Researcher: The target is a bacterial (S)-ureidoglycine aminohydrolase cupin domain-containing protein: MATPTSSAHDTANIDLGAKAEKPNATIPGTADAAVTVWEDDRIDTGLWECTPGAFAATRVGYTEICTILSGTVTLEVEGAEPELFGPGDVMVTPSGWEGTWIVHEPLRKHYTIIKD

The starting nanobody, numbered sequentially, is: QWQLVESGGGLVQAGGSLRLSCTASGFDFSASVMGWYRQTAGNEREWVALILTDGGTLYADSVKGRFTISRDNAKNTVYLQMNSLKPEDTAVYYCTAISRGGSRSRPELYWGQGTPVTVSS

In silico complex, binder last:
Amino acid sequence: MATPTSSAHDTANIDLGAKAEKPNATIPGTADAAVTVWEDDRIDTGLWECTPGAFAATRVGYTEICTILSGTVTLEVEGAEPELFGPGDVMVTPSGWEGTWIVHEPLRKHYTIIKD
Amino acid sequence: QWQLVESGGGLVQAGGSLRLSCTASGFDFSASVMGWYRQTAGNEREWVALILTDGGTLYADSVKGRFTISRDNAKNTVYLQMNSLKPEDTAVYYCTAISRGGSRSRPELYWGQGTPVTVSS
């Protein structure tokens, strides 16, 4: 029995569906949408997009690796200077990470969640 | 060579108002997200307000309803109107730009030199 490939092509242009307001938004109206490419009990990988806005995020029980596909975002972490990310950048928010995402332009990323 | 030049800082009584200005040069202002950060003594710089290229505005919770960011693309200038000032607003205020640079350039976060604001009790 063959194990099929899970894939997404033309990731900048895939319709991720209607956005919904994030419950962790720190600016009202911050909304996101996502499409899963593959998920199992070890990993979850897919595409995600978000409106300009801001939200708080924590990583409890997992690490997230992201590649930014479009848009710009600043991460604020207590004890560190703000850090800007844009297209082509990779970020890793390891298990235990806490911070605020400040989305400047409509943001799209490929994410991979690795469960602890 | 890009520049961001802030002005309008100073000493003000609690409950008072100040208007900060920041004039930009050396990059495409109208294509840039402009904003303000601030730094209180002993802390990291923190976000205050952003104004997007389409005119949309974003504010930190601590200033919402009291501060207003605006821009004048004809003058390459961004403003921060600060009303109902509190001693907690005492900080150095930094103008910021997220500029696309030239074609194929990565976006960069540009920082002004900062303008001090002191709000006395």

Modeller: All structures and outcomes here are a model's predictions, plausible but never measured.

Researcher: Tell me if L52E/L58V/P107F in the binder compromises binding.

Modeller: Yes, predicted binding is compromised. In the parent, L52 rests against target P52 and H104, L58 against target I27 and G53, and P107 against target T72 and P87. Changing charge or size may spoil these largely nonpolar contacts, but the variant cannot be placed reliably.

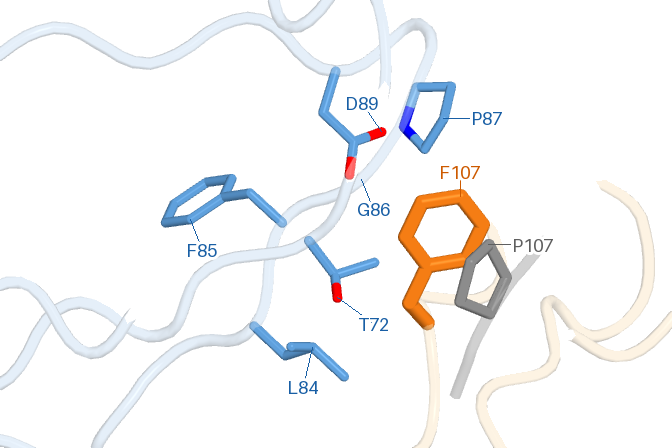
P107F near target T72 and P87, with the old side chain gray, the new orange and target residues blue. Throughout, dashed lines are the polar contacts of just the one model drawn; a bond that most other predictions lack is treated as absent in the text.

Researcher: Say whether I98T/R106G hurts or helps binding.

Modeller: It is predicted to hurt. I98 lies against target L84 and H104, and R106 forms a salt bridge with target D89. The new pose is uncertain, but threonine offers less hydrophobic surface and glycine has no charge.

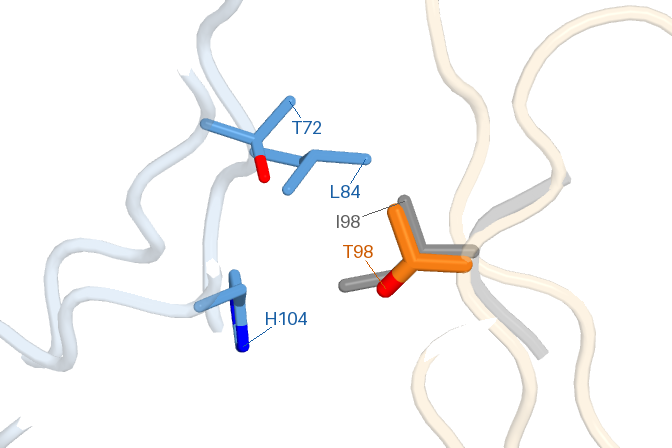
I98T near target T72, L84 and H104.

Researcher: Rate V33I/S99D as positive, negative, or null for affinity.

Modeller: Negative, the model predicts. V33 only grazes target H104 and E105, and S99 has no lasting contact. Aspartate might be unwelcome near an acidic surface, but without a dependable pose the cause stays open.

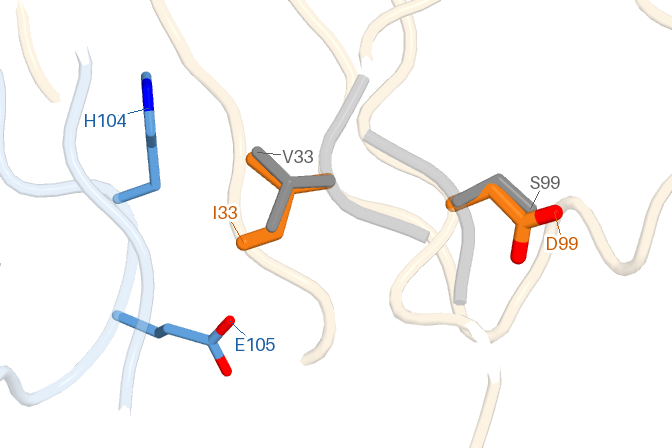
V33I/S99D with target H104 and E105.

Researcher: Tighter or looser binding after L58M/L109R?

Modeller: Tighter, as modelled, so this becomes the parent. R109 trades leucine's contact with target L84 for a hydrogen bond to target T74, while M58 keeps the contact with target G53. Binder Y37 gains a hydrogen bond to target E76, and binder L50 eases off target H104. The new bonds may explain the gain, though neither mutation is isolated.

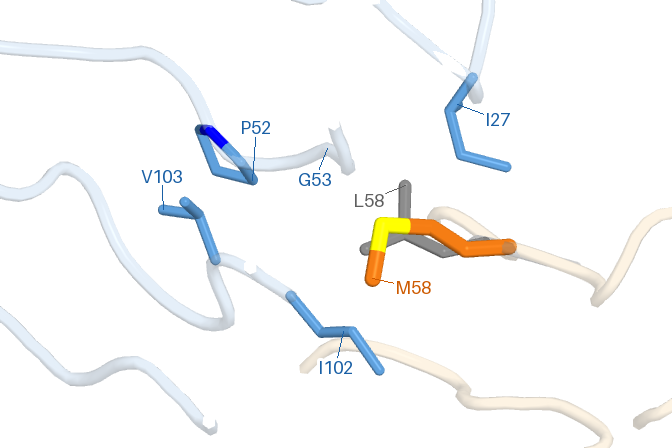
L58M near target I27 and G53.

Researcher: Does V33T/G56M/S99A bind more tightly or more loosely than the parent?

Modeller: More tightly, by prediction, and all three carry forward. In CDR2, M56 reaches target P52, where glycine made no stable contact. T33 skims target H104 as valine did, and position 99 stays unengaged. Methionine against the proline ring is a plausible, unproven source of the gain.

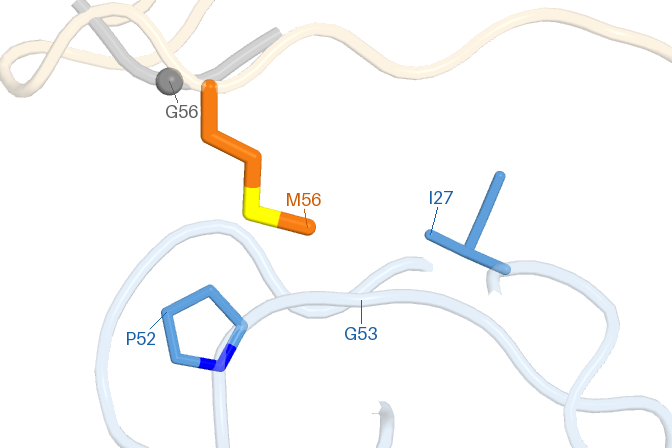
G56M near target I27, P52 and G53.

Researcher: Evaluate M58L/I98Q: better binder, worse binder, or equivalent?

Modeller: A far worse binder in the model. The parent's M58 covers target I27 and G53, and its I98 meets target L84 and H104. No trustworthy pose emerges, but polar glutamine probably suits the latter patch poorly.

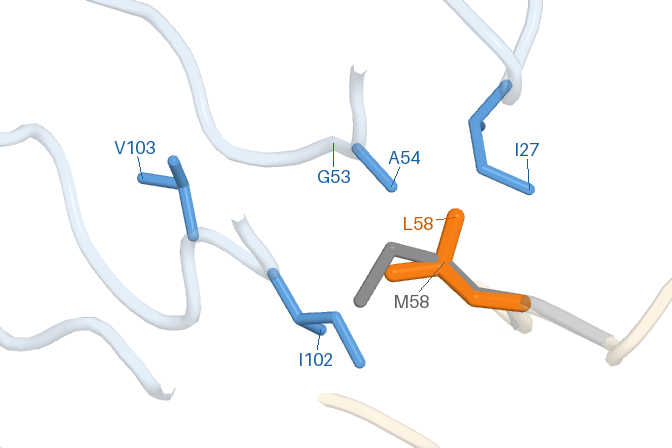
M58L laid onto the parent's pose, near target I27 and G53.

Researcher: Tell me if I98W/R106N compromises binding.

Modeller: Yes, predicted binding suffers badly. Tryptophan may crowd target L84 and H104, and neutral asparagine cannot replace the salt bridge to target D89. Both are inferences, since the variant's placement is unresolved.

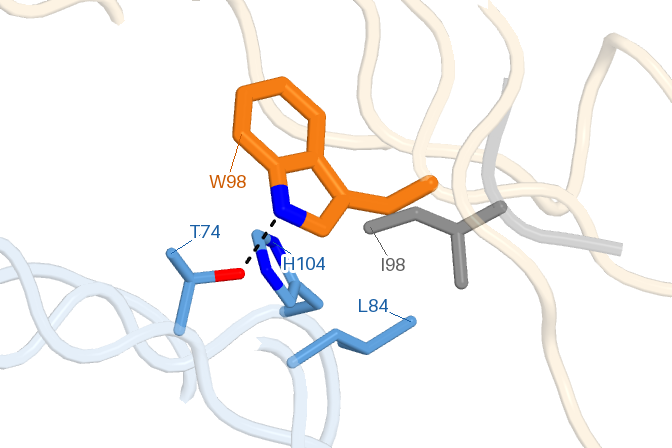
I98W near target T74, L84 and H104.

Researcher: Does M56G/M58L/E108R hurt or help?

Modeller: It hurts predicted binding. Binder positions 56 and 52 both lose their packing against target P52. L58 meets target I27 and I102, and position 108 still only brushes target L84. Binder T33 gains a hydrogen bond to target H104, apparently too little to compensate.

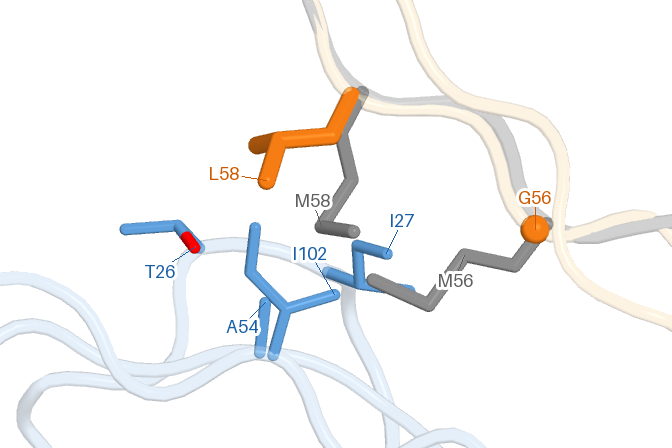
M56G/M58L near target I27 and I102, with the parent laid onto the new pose.

Researcher: Rate M58L/R100Y/R106G as positive, negative, or null for affinity.

Modeller: Strongly negative, by prediction. The design removes two CDR3 salt bridges, from R100 to target E105 and from R106 to target D89. Losing that charge pairing is a likely cause, though there is no reliable pose to inspect.

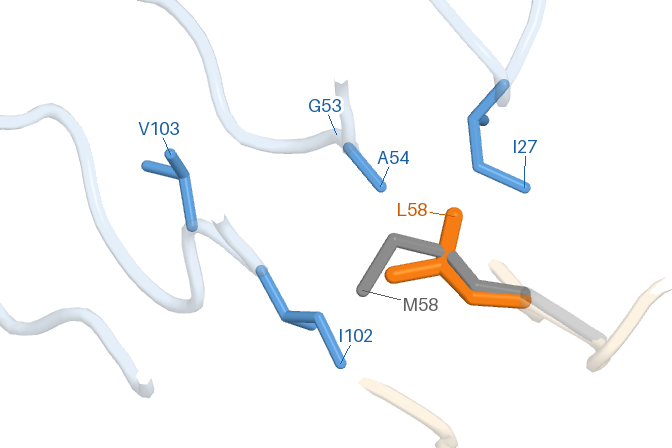
M58L laid onto the parent's pose, beside target I27, G53 and I102.

Researcher: Tighter or looser after M56R/R100E?

Modeller: Much looser, as computed. The pose shifts, with R56 lying against target I27 and hydrogen bonding to the backbone of target P28 and P52. However, E100 puts a like charge by target E105 in place of a salt bridge, and binder W47 leaves target I102. Those losses seem to dominate.

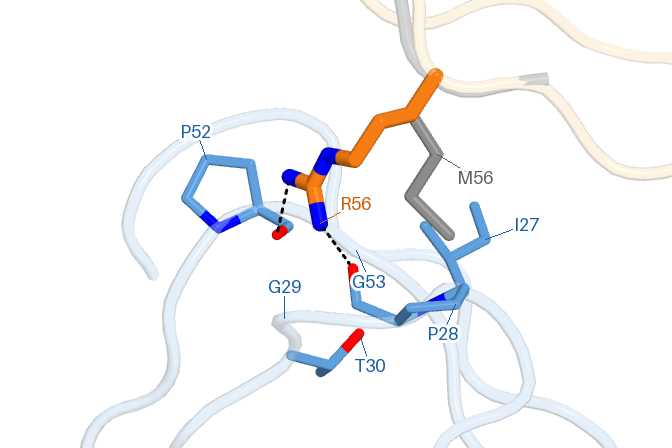
M56R near target I27, P28 and P52, with the parent laid onto the new pose.

Researcher: Does M56G/R100Y bind more tightly or more loosely than the parent?

Modeller: Far more loosely, the model suggests. Glycine gives up the contact with target P52. Y100 leans on target E105 and hydrogen bonds to it, but a neutral hydroxyl is probably a poor substitute for arginine's charge.

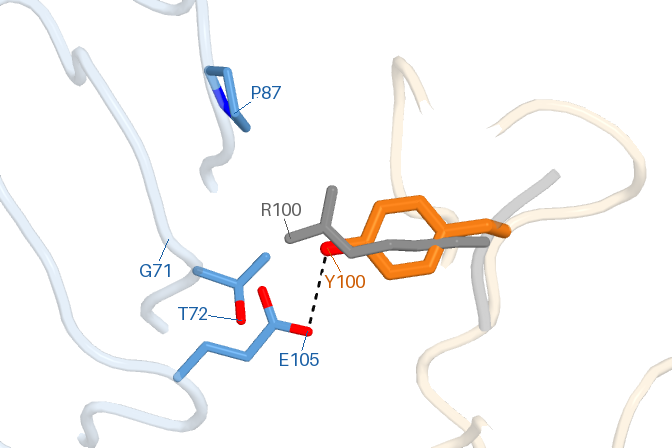
R100Y near target T72 and E105.

Researcher: Evaluate T57E/R104G: better, worse, or equivalent?

Modeller: A better binder by prediction, and the new parent. Neither position holds a steady contact with the target before or after, so the contacts don't explain the gain.

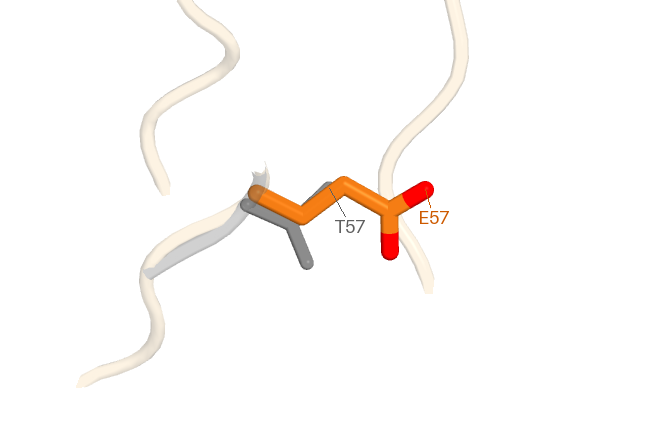
T57E, with no target residue close enough to draw.

Researcher: Tell me if L50Y/Y59D/R109K compromises binding.

Modeller: Yes, modelled binding weakens. Y50 fits more closely against target I102 and H104, and position 59 stays marginal, but the shorter K109 loses the hydrogen bond to target T74. Binder E44 and R106 also lose bonds to the backbone of target G79 and P87, and binder W47 slips off target I27. The added packing apparently cannot cover this.

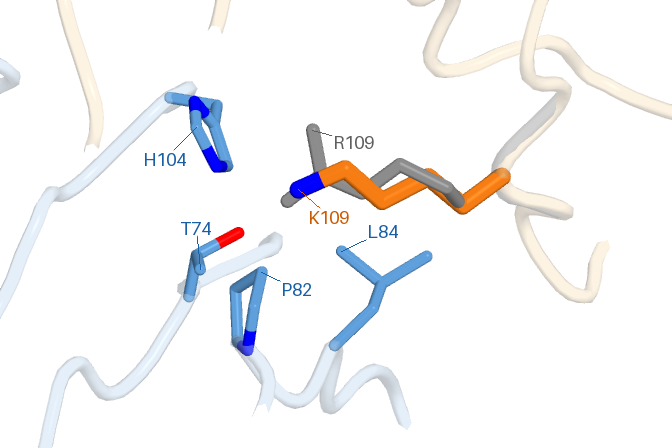
R109K near target T74, P82 and L84.

Researcher: Say whether M58S/R100K hurts or helps.

Modeller: It is expected to hurt greatly. Serine is probably too small to cover target I27 and G53. Lysine keeps the charge, but may not engage both target T72 and E105 as arginine's branched tip does. The pose is too uncertain to show either effect.

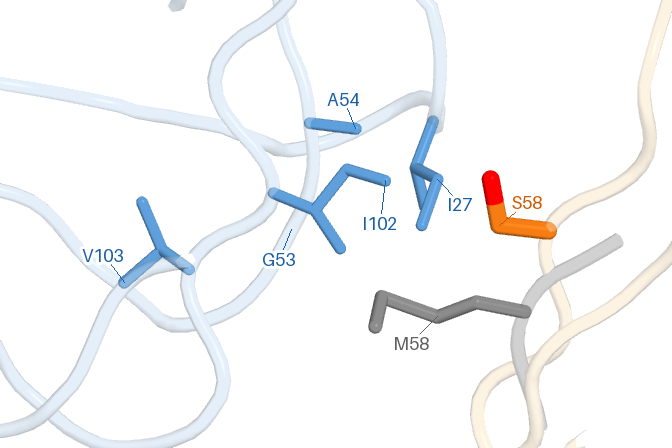
M58S near target I27 and G53.

Researcher: Is R100Y/R109L positive, negative, or null for affinity?

Modeller: Negative, as predicted. Y100 hardly reaches target T72 and E105, both of which arginine bonded to. L109 regains target L84 but forfeits the hydrogen bond to target T74. This face seems to reward polar partners.

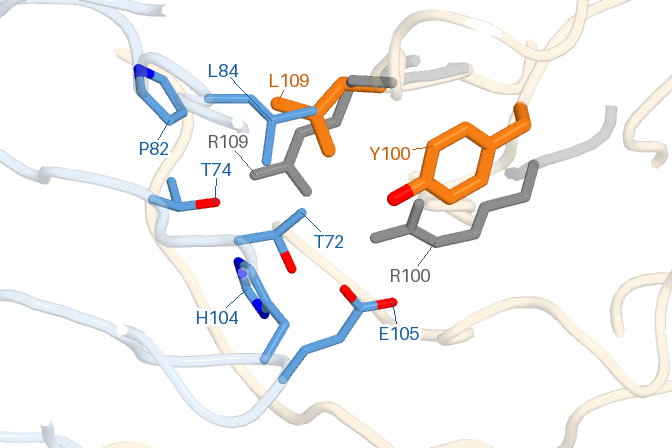
R100Y/R109L near target T72, T74, L84 and E105.

Researcher: Tighter or looser after R106G/R109L?

Modeller: Much looser in the model. G106 loses the salt bridge to target D89 and the hydrogen bond to target P87's backbone, and binder R100's bridge to target E105 goes too. L109 again rests on target L84. Since the previous design shares R109L, R106G appears costlier than R100Y in this setting.

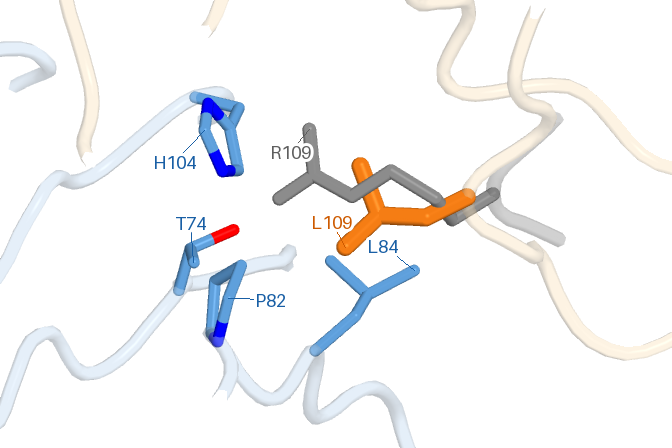
R109L near target T74 and L84.

Researcher: Does R100Y/R109K bind more tightly or more loosely than the parent?

Modeller: Far more loosely, by prediction. Y100 and K109 hydrogen bond to target E105 and T74 respectively, yet the salt bridge at 100 is gone. Binder E44 and R106 lose their bonds to the target backbone, and E44 approaches the like-charged target E81. Local hydrogen bonds apparently don't preserve the wider fit.

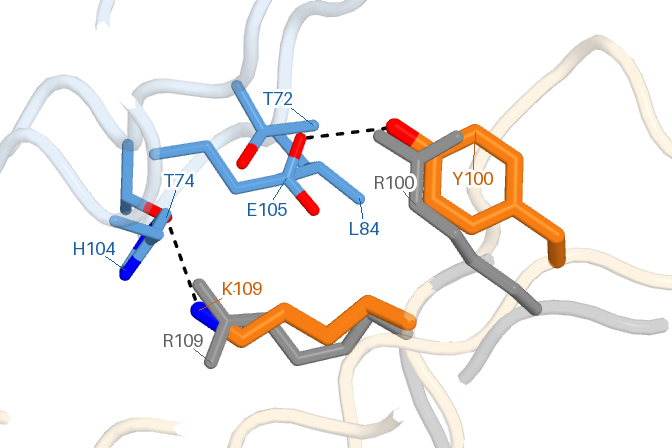
R100Y/R109K near target T74, L84 and E105.

Researcher: Evaluate Y59I/I98L: better, worse, or equivalent?

Modeller: A worse binder, as modelled. Position 59 still just grazes target I27, and L98 keeps isoleucine's contacts with target L84 and H104. Binder R106 loses its bond to target P87's backbone, hinting at a subtle change of fit, but the contacts explain little.

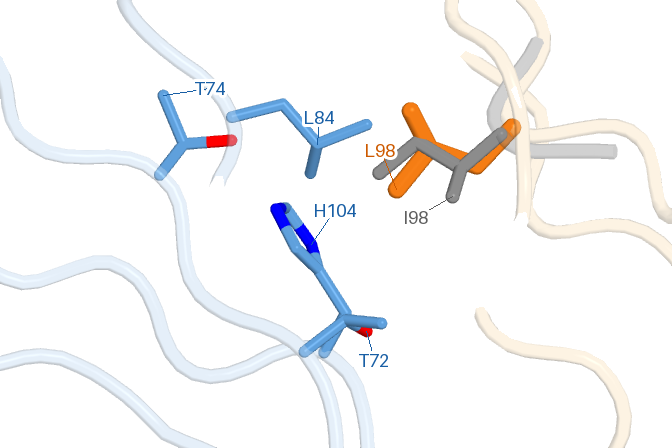
I98L near target L84 and H104.

Researcher: Tell me if R106V/E108W compromises binding.

Modeller: Yes, severely, the model predicts. Short, uncharged V106 merely brushes target P87 and cannot pair with target D89. W108 hardly engages target L84 despite its size, and binder P107's new contact with target G86 seems scant compensation.

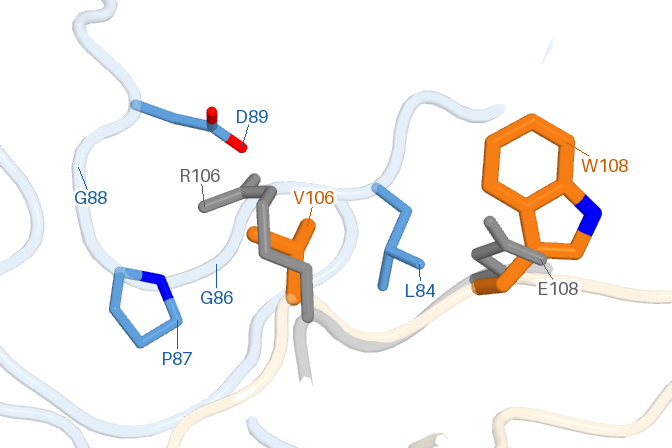
R106V/E108W near target L84, P87 and D89.

Researcher: Which design is best overall?

Modeller: The one carrying V33T/G56M/T57E/L58M/S99A/R104G/L109R. It is predicted to bind far better than the start, with moderate confidence in its interface: QWQLVESGGGLVQAGGSLRLSCTASGFDFSASTMGWYRQTAGNEREWVALILTDGMEMYADSVKGRFTISRDNAKNTVYLQMNSLKPEDTAVYYCTAIARGGSGSRPERYWGQGTPVTVSS

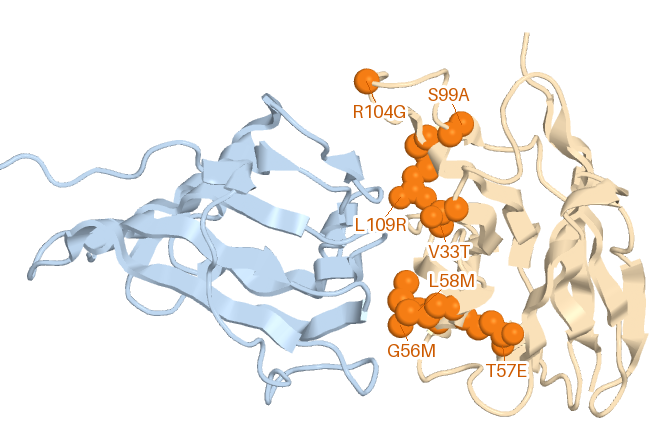
The final complex, with the target pale blue, the binder pale orange and side chains that differ from the start as orange spheres.

Researcher: What does this target want from a binder?

Modeller: The predictions favor three CDR3 arginines: R100 for target T72 and E105, R106 for target P87 and D89, and R109 for target T74. They also favor isoleucine at binder 98 against target L84 and H104, and hydrophobic CDR2 side chains, with L52 and M56 on target P52 and M58 on target I27 and G53. The binder's framework residues Y37, E44, R45 and W111 meet the target stretch from E76 to P82, and its W47 covers target I27 and I102, though no mutation tests these.

The predictions argue against replacing those arginines, even with lysine, changing the shape or polarity of binder 98, or shrinking binder 56 and 58. Every design combines mutations, so each single-position preference remains an inference.